A nanobody against a DUF3168 domain-containing protein

The target is a DUF3168 domain-containing protein from Candidatus Bathyarchaeota archaeon: MTEDPKRTLMTLLSDNWDESGVGFTPKFSTDWYDEKEEMPQVVVSHIITEQRPLGFMADPTTASRKRRGVYAVDVWSKGNQERRWKMVEEVSRILKAKCDAPGGSIEFLLVTSWRDLDQFDVSPKIYRSRAHVEVIYYA

The starting binder is a nanobody of 117 residues: EVQLVESGGGLVQPGRSLTLSCAASGSTSSDYYAGWYRQAPGKQRELVAAIADRGTYYADSVKGRFTISRDNAKNSIYLQMNSLRPEDTALYYCARFEYGRPVRSYWGQGTQVTVSS

A model of the two together, with the target as the first chain:
Amino acid sequence: MTEDPKRTLMTLLSDNWDESGVGFTPKFSTDWYDEKEEMPQVVVSHIITEQRPLGFMADPTTASRKRRGVYAVDVWSKGNQERRWKMVEEVSRILKAKCDAPGGSIEFLLVTSWRDLDQFDVSPKIYRSRAHVEVIYYA
Amino acid sequence: EVQLVESGGGLVQPGRSLTLSCAASGSTSSDYYAGWYRQAPGKQRELVAAIADRGTYYADSVKGRFTISRDNAKNSIYLQMNSLRPEDTALYYCARFEYGRPVRSYWGQGTQVTVSS
């Protein structure tokens, strides 16, 4: 049974998280940020899967299962910008180290960008960063 | 900031070879991964090959024919393309993703490869 890439990414991050180096372990989840949670959070979600080109397949069974998608890894920290940066660094370290063998259905992944999505109009201020992760996987 | 310049594209007959080059200039990092993408008219952009510290990736359509490599002393990545087919016709872009806070992405303007009798 082919594992959902969101779950594979989440498990990859949680299984490889270096708590002693980072100083804390965040809550890991898919899809939903928990606004009531005070701990730092890492949330994995799906953004888009590209359509497959017609007529480009050399092996219909293999080619028809292979997908290219973009997934998000969001790191969230209430009131603490340093924890946000530590999570950005640790997510990047893990995904770099495991890019060619991330597990599950994923053949390869690349972190293609990070951007900050801070919310300063709330109290406490929310420090959020989002990675876009390009994922080559079998569905 | 980094600038990427592709070269080596052109018109070639089926079965022939080309080498694409992508030279990086400016303030580069040694901690990066890079890739070649291609886009044919009317088609979505496709990752063709990627190179990272731990390994390489190739799209199924090019495995055994294309080889990605890099020369960090020259700040360059290469795509050796052998046994070219008409379906390899596309605009080829190099991309460089430098690790840091944040990850910085750089793209070239592209070099055209046309495979035609």
């Amino acid at each position: 049974m082919t594992e959902d890439p969101k779950r594979t990414l989440m498990t990859l991050l949680s299984d490889n998280w270096d708590e002693s180096g980072v100083g804390f372990t965040p809550k890991f989840s898919t899809d939903w940020y928990d606004e009531k949670e005070e701990m730092p959070q890492v949330v994995v979600s799906h953004i888009i899967t590209e359509q497959r080109p017609l007529g480009f397949m050399a092996d219909p069974t293999t080619a028809s299962r292979k997908r290219r998608g973009v997934y998000a890894v969001d790191v969230w920290s209430k009131g603490n910008q340093e924890r946000r940066w530590k999570m950005v660094e640790e997510v990047s370290r893990i995904l770099k180290a495991k890019c060619d063998a991330p597990g599950g259905s994923i053949e390869f992944l690349l972190v293609t960008s990070w951007r900050d999505l801070d919310q300063f109009d709330v109290s406490p201020k929310i420090y959020r960063s989002r990675a876009h992760v390009e994922v080559i996987y079998y569905a | 900031e980094v600038q990427l310049v592709e070269s080596g594209g052109g018109l070639v007959q089926p079965g022939r070879s080309l080498t694409l080059s992508c030279a990086a200039s400016g303030s580069t990092s040694s901690d990066y991964y890079a890739g070649w993408y291609r886009q044919a008219p009317g088609k979505q952009r496709e990752l063709v090959a990627a190179i990272a510290d731990r390994g390489t990736y190739y799209a199924d359509s090019v495995k055994g024919r294309f080889t990605i490599s890099r020369d960090n002393a020259k700040n360059s990545i290469y795509l050796q393309m052998n046994s070219l087919r008409p379906e390899d016709t596309a605009l080829y872009y190099c991309a460089r993703f430098e690790y840091g806070r944040p990850v910085r992405s750089y793209w070239g303007q592209g070099t055209q490869v046309t495979v035609s009798s």

The site spans a helix, bearing target W85, E89, S92, K96 and A97, the loop residues C99 and D100, and neighboring strands that present E107, F108, L110 through W114, and I136. Numbering runs sequentially along each chain and follows no antibody scheme. All structures and binding effects described here are computed, not measured.

The first round swaps in Y33→I, D53→S and Y99→F, and the binder ends up weaker in the prediction. Originally, binder Y33 in CDR1 rests on target L110 and V111 and hydrogen-bonds to the V111 backbone. Target K96 forms a salt bridge with D53 in CDR2 and touches Y99 in CDR3. The variant has no reliable pose, and the loss cannot be assigned to one swap. The start remains the working design.

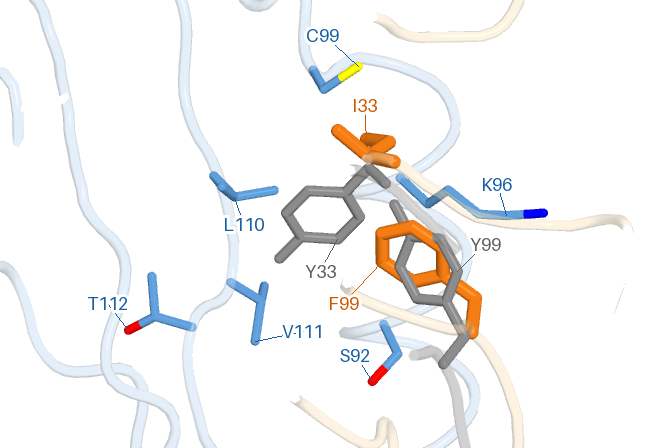
Y33→I and Y99→F near target K96, L110 and V111, with old side chains gray, new ones orange and target residues blue. Here and below, any dashes link polar atoms that lie close in one sampled model; the description keeps to bonds found in a majority of the models.

Consider Y33→Q. Relative to the working design, predicted affinity is raised. Glutamine keeps the contact with target L110 but gives up V111 and the hydrogen bond. Elsewhere, binder R45 gains a backbone hydrogen bond to target R68, while binder D53 loses its salt bridge. A slimmer, flexible side chain may let the surfaces settle together better. Q33 is carried forward.

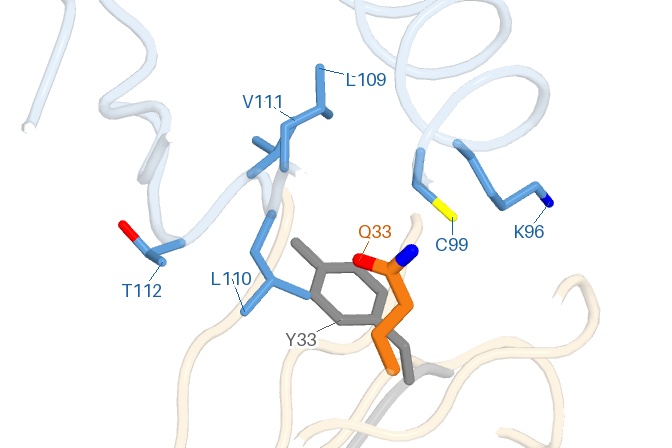
Y33→Q beside target L110 and V111.

With D31→Y, Y57→R and R101→N, the modelled association deteriorates sharply. The swaps remove a CDR1 salt bridge to target K96, a CDR2 ring lying against target E107, F108 and I136, and a CDR3 arginine touching target W85. No dependable pose emerges to show which loss matters most, and all three are set aside.

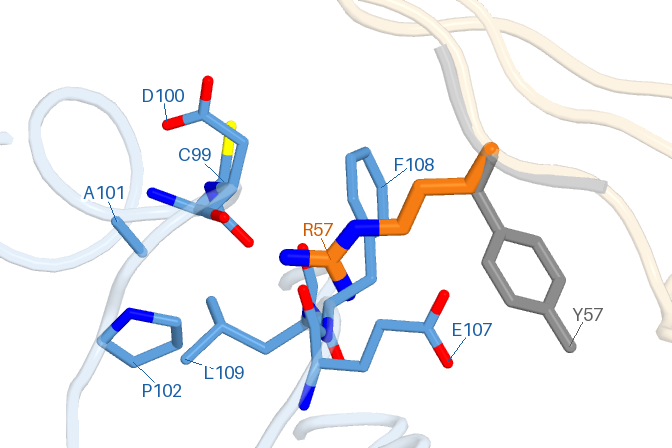
Y57→R, laid onto the earlier design's pose, near target E107 and F108.

The variant with Q33→I, Y99→F and V103→L is set against the working design, and its computed binding is about the same. I33 adds a contact with target C99, F99 touches target S92 and K96 as tyrosine does, and L103 in CDR3 reaches target V111 as well as W114. The extra contacts bring no evident net gain, so the working design stands.

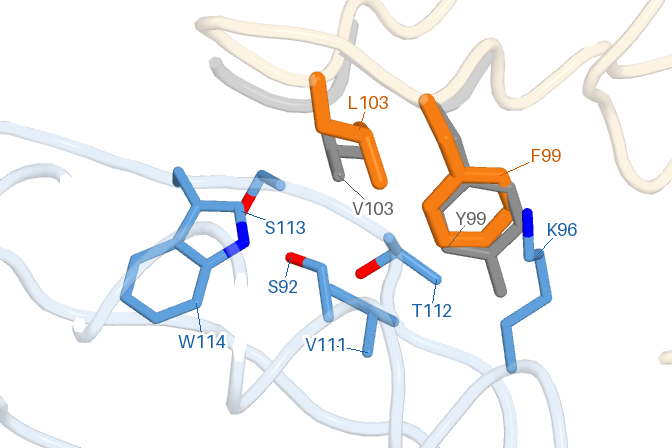
V103→L and Y99→F near target S92, K96, V111 and W114.

Swap in Q33→F and the binder is predicted to be far weaker. Glutamine lies against target L110, whereas the phenylalanine variant cannot be placed with confidence. A rigid ring may crowd this spot, and unlike the original tyrosine it has no hydroxyl to offer a compensating hydrogen bond. Q33 stays.

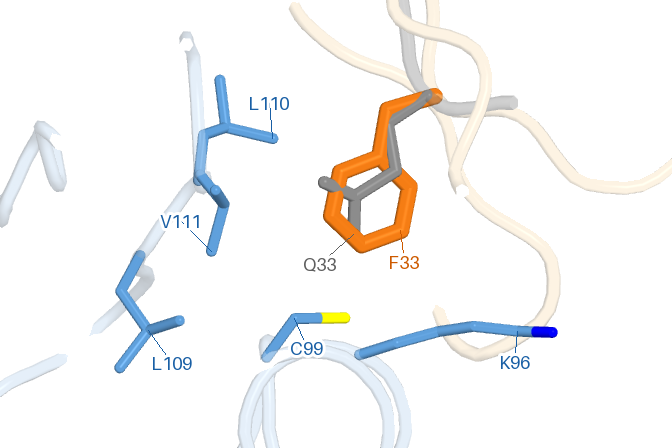
Q33→F near target K96, C99 and L110.

Consider Y99→A together with V103→M. Predicted affinity rises. Alanine leaves target S92 and only grazes K96, but methionine extends along target V111, T112, S113 and W114, where valine meets only W114. Its long, flexible chain plausibly follows the strand more closely, although this round alone cannot separate the swaps. Both enter the working design.

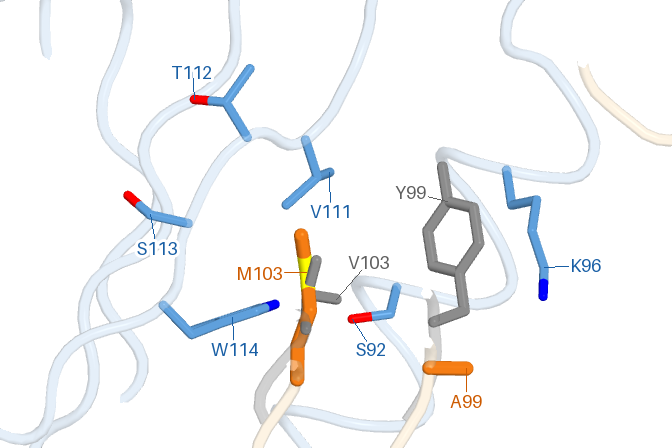
V103→M and Y99→A with target S92, K96 and V111 through W114.

With Q33→W, the modelled association deteriorates greatly. Glutamine now touches both target K96 and L110, and the tryptophan variant finds no convincing pose. As with phenylalanine, the likely difficulty is too much bulk between helix and strand. The swap is dropped.

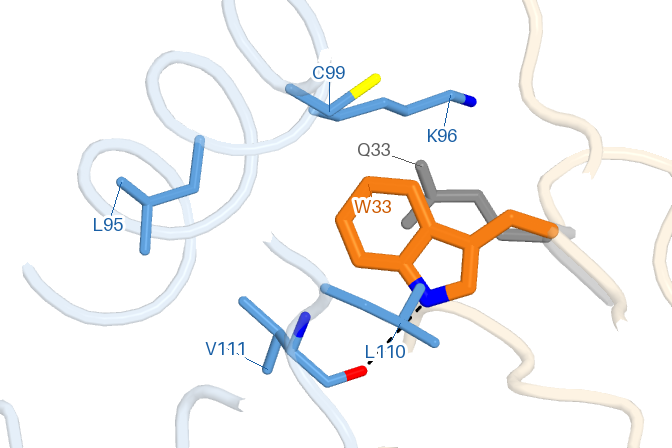
Q33→W among target L95, K96, C99 and L110.

The Y57→W variant is compared with the working design, and its predicted binding is indistinguishable. Tryptophan preserves the contacts with target F108 and I136 and adds packing and a hydrogen bond at E107, while binder K63 loses its salt bridge to that same glutamate. Gain and loss may cancel. Y57 is retained.

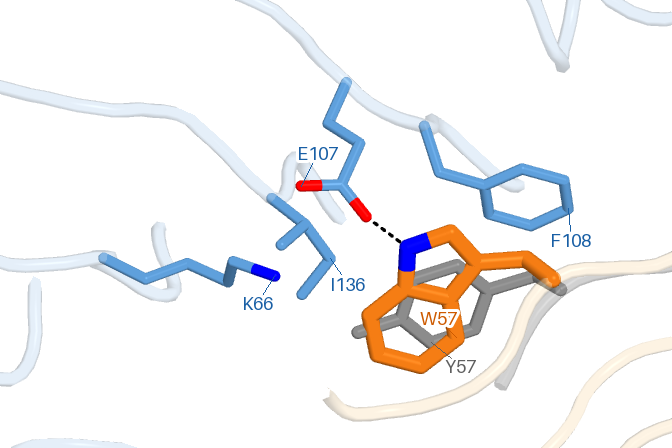
Y57→W against target E107, F108 and I136.

Swap in A99→Y and the binder ends up stronger in the prediction. Where alanine scarcely reaches target K96, the restored ring lies against S92, K96 and V111, spanning helix and strand. This becomes the working design. It differs from the second round's design only by M103, so methionine earns the credit for the sixth round's gain, which comes despite the alanine.

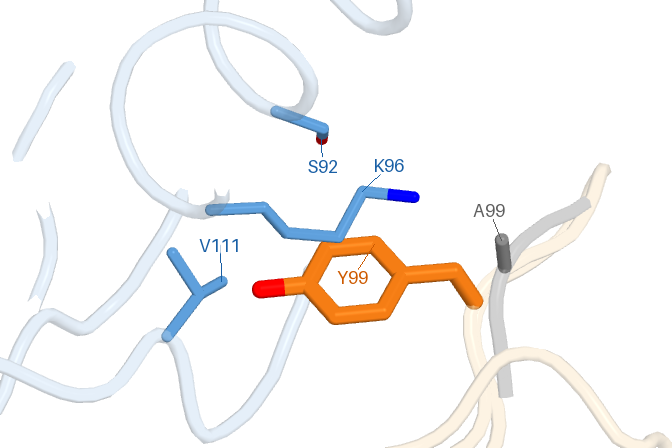
A99→Y beside target S92, K96 and V111.

Consider Y57→L. Computed affinity is lowered. Leucine touches the same target residues as tyrosine, E107, F108 and I136, so these contacts alone do not explain the drop. Nearby, binder A50 parts from target F108 and binder R54 from target A97, suggesting that a broad ring helps seat CDR2. Tyrosine stays.

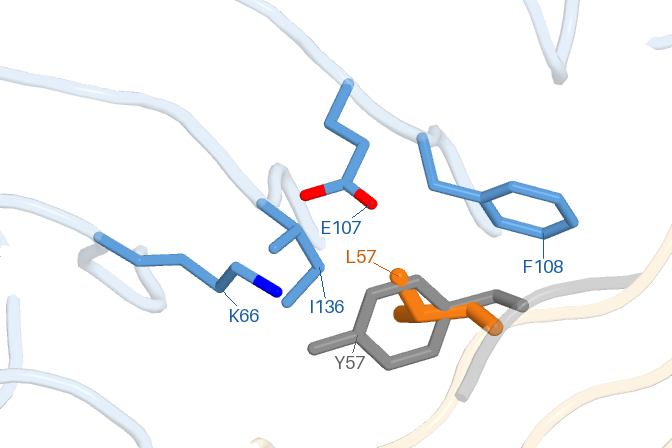
Y57→L against target E107, F108 and I136.

With R101→G and M103→P, the predicted association becomes much poorer. Glycine forfeits the arginine's contact with target W85 and its salt bridge to E89. Proline touches target V88 and W114 but leaves V111 through S113 uncovered. Either residue could also reshape the CDR3 backbone, and neither is kept.

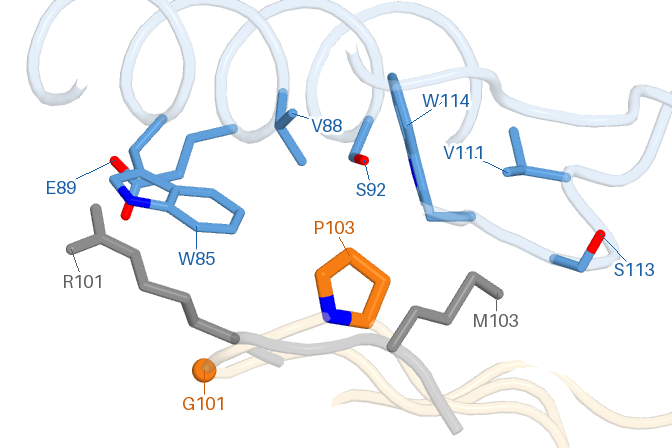
M103→P and R101→G near target W85, V88, E89 and W114.

The variant with D53→N, R54→Q and Y99→F is set against the working design, and its computed binding is superior. Position 53 has no lasting target contact before or after, and F99 keeps the tyrosine's partners. Q54 still lies against target A97 and C99, but lacks the arginine's hydrogen bond to the A97 backbone and its salt bridge to D100. The contacts do not explain the gain, and the three swaps go forward as a group.

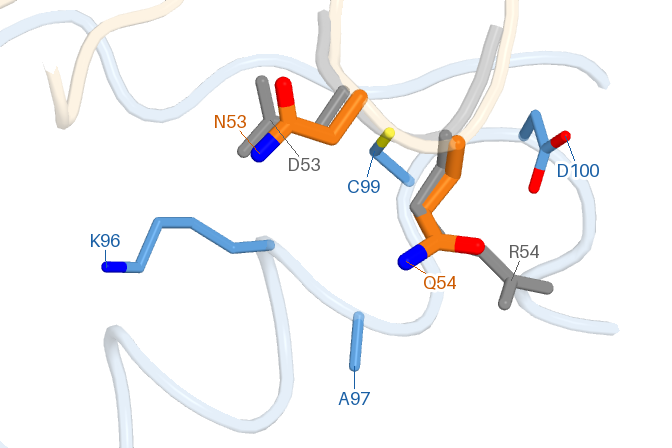
R54→Q and D53→N near target K96, A97, C99 and D100.

Swap in F99→A and the expected binding is far weaker. The ring's contacts with target S92, K96 and V111 disappear, presumably because a methyl group cannot reach across the gap. A new salt bridge from binder R101 to target E82 does not make up the difference, and F99 remains.

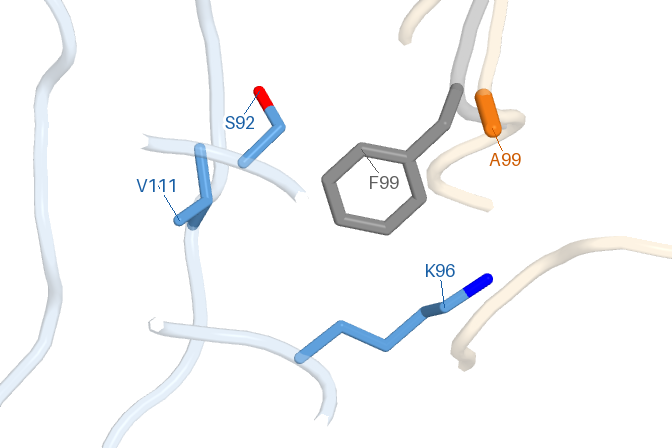
F99→A beside target S92, K96 and V111.

Consider Q54→G. Predicted affinity falls. Glycine gives up the packing against target A97 and C99 and merely brushes D100. This edge of the site appears to reward a side chain long enough to cover it, and glycine may also loosen CDR2. Q54 is kept.

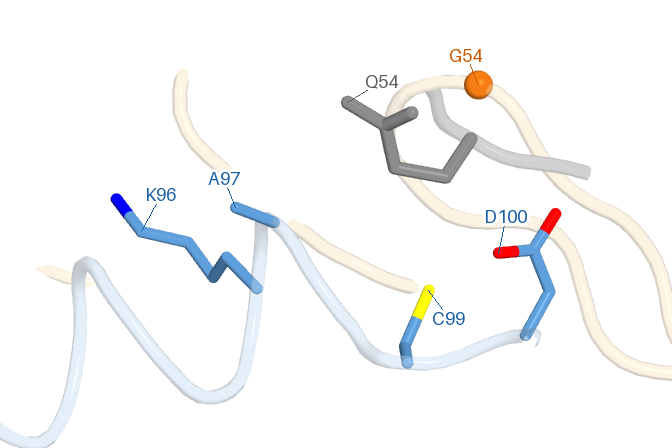
Q54→G near target A97, C99 and D100.

With F99→D, the modelled association deteriorates severely. Aspartate forms a salt bridge with target K96 but loses S92 and V111. The charge pair probably cannot repay the lost packing and the cost of stripping water from a carboxylate. The working design is unchanged.

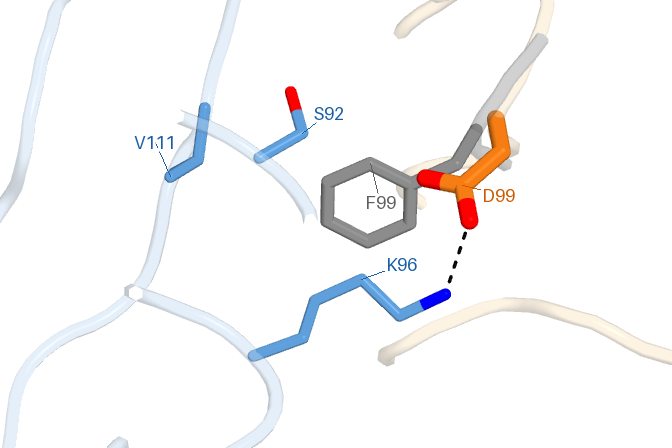
F99→D beside target S92, K96 and V111.

The variant with Y57→R, F99→M and S105→T is compared with the working design, and its predicted binding is far inferior. The swaps replace the ring on target F108 and I136, the ring on target K96 and V111, and a CDR3 serine that hydrogen-bonds to the target T112 backbone. No trustworthy pose results, and none is adopted. Both variants containing R57 fare poorly, which casts suspicion on it without isolating it.

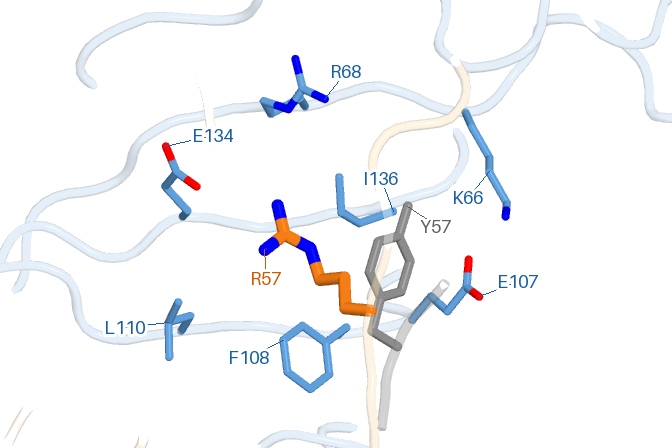
Y57→R near target K66, R68, E107, F108 and I136.

The best design overall comes from the twelfth round, carries Y33→Q, D53→N, R54→Q, Y99→F and V103→M, and is predicted to bind far better than the start: EVQLVESGGGLVQPGRSLTLSCAASGSTSSDYQAGWYRQAPGKQRELVAAIANQGTYYADSVKGRFTISRDNAKNSIYLQMNSLRPEDTALYYCARFEFGRPMRSYWGQGTQVTVSS

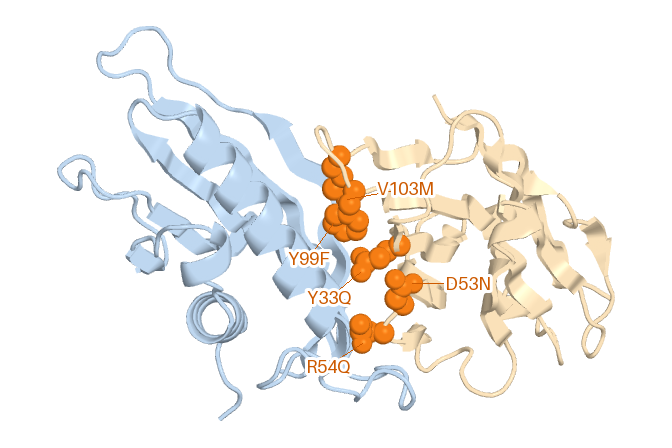
The whole final complex, with the target pale blue, the binder pale orange and the side chains that differ from the start as orange spheres.

Against this target, the predictions favor a CDR3 that covers both helix and strand. Binder position 99 does best with an aromatic ring, phenylalanine or tyrosine, against target S92, K96 and V111, and position 103 with methionine along target V111 through W114. In CDR2 they favor tyrosine or tryptophan at 57, over target F108 and I136, and a side chain such as glutamine at 54, reaching target A97 and C99. At binder position 33, glutamine against target L110 outranks every aromatic residue tried.

Around this packing, the favored design retains salt bridges from binder D31, D60, K63 and R101 to target K96, K66, E107 and E89, respectively, though none is tested alone. The predictions disfavor large rings at binder position 33, alanine or aspartate at 99, leucine at 57, glycine at 54, and glycine at 101 combined with proline at 103. At the positions tested singly, they appear to reward a well-fitting shape more than an added hydrogen bond or charge pair.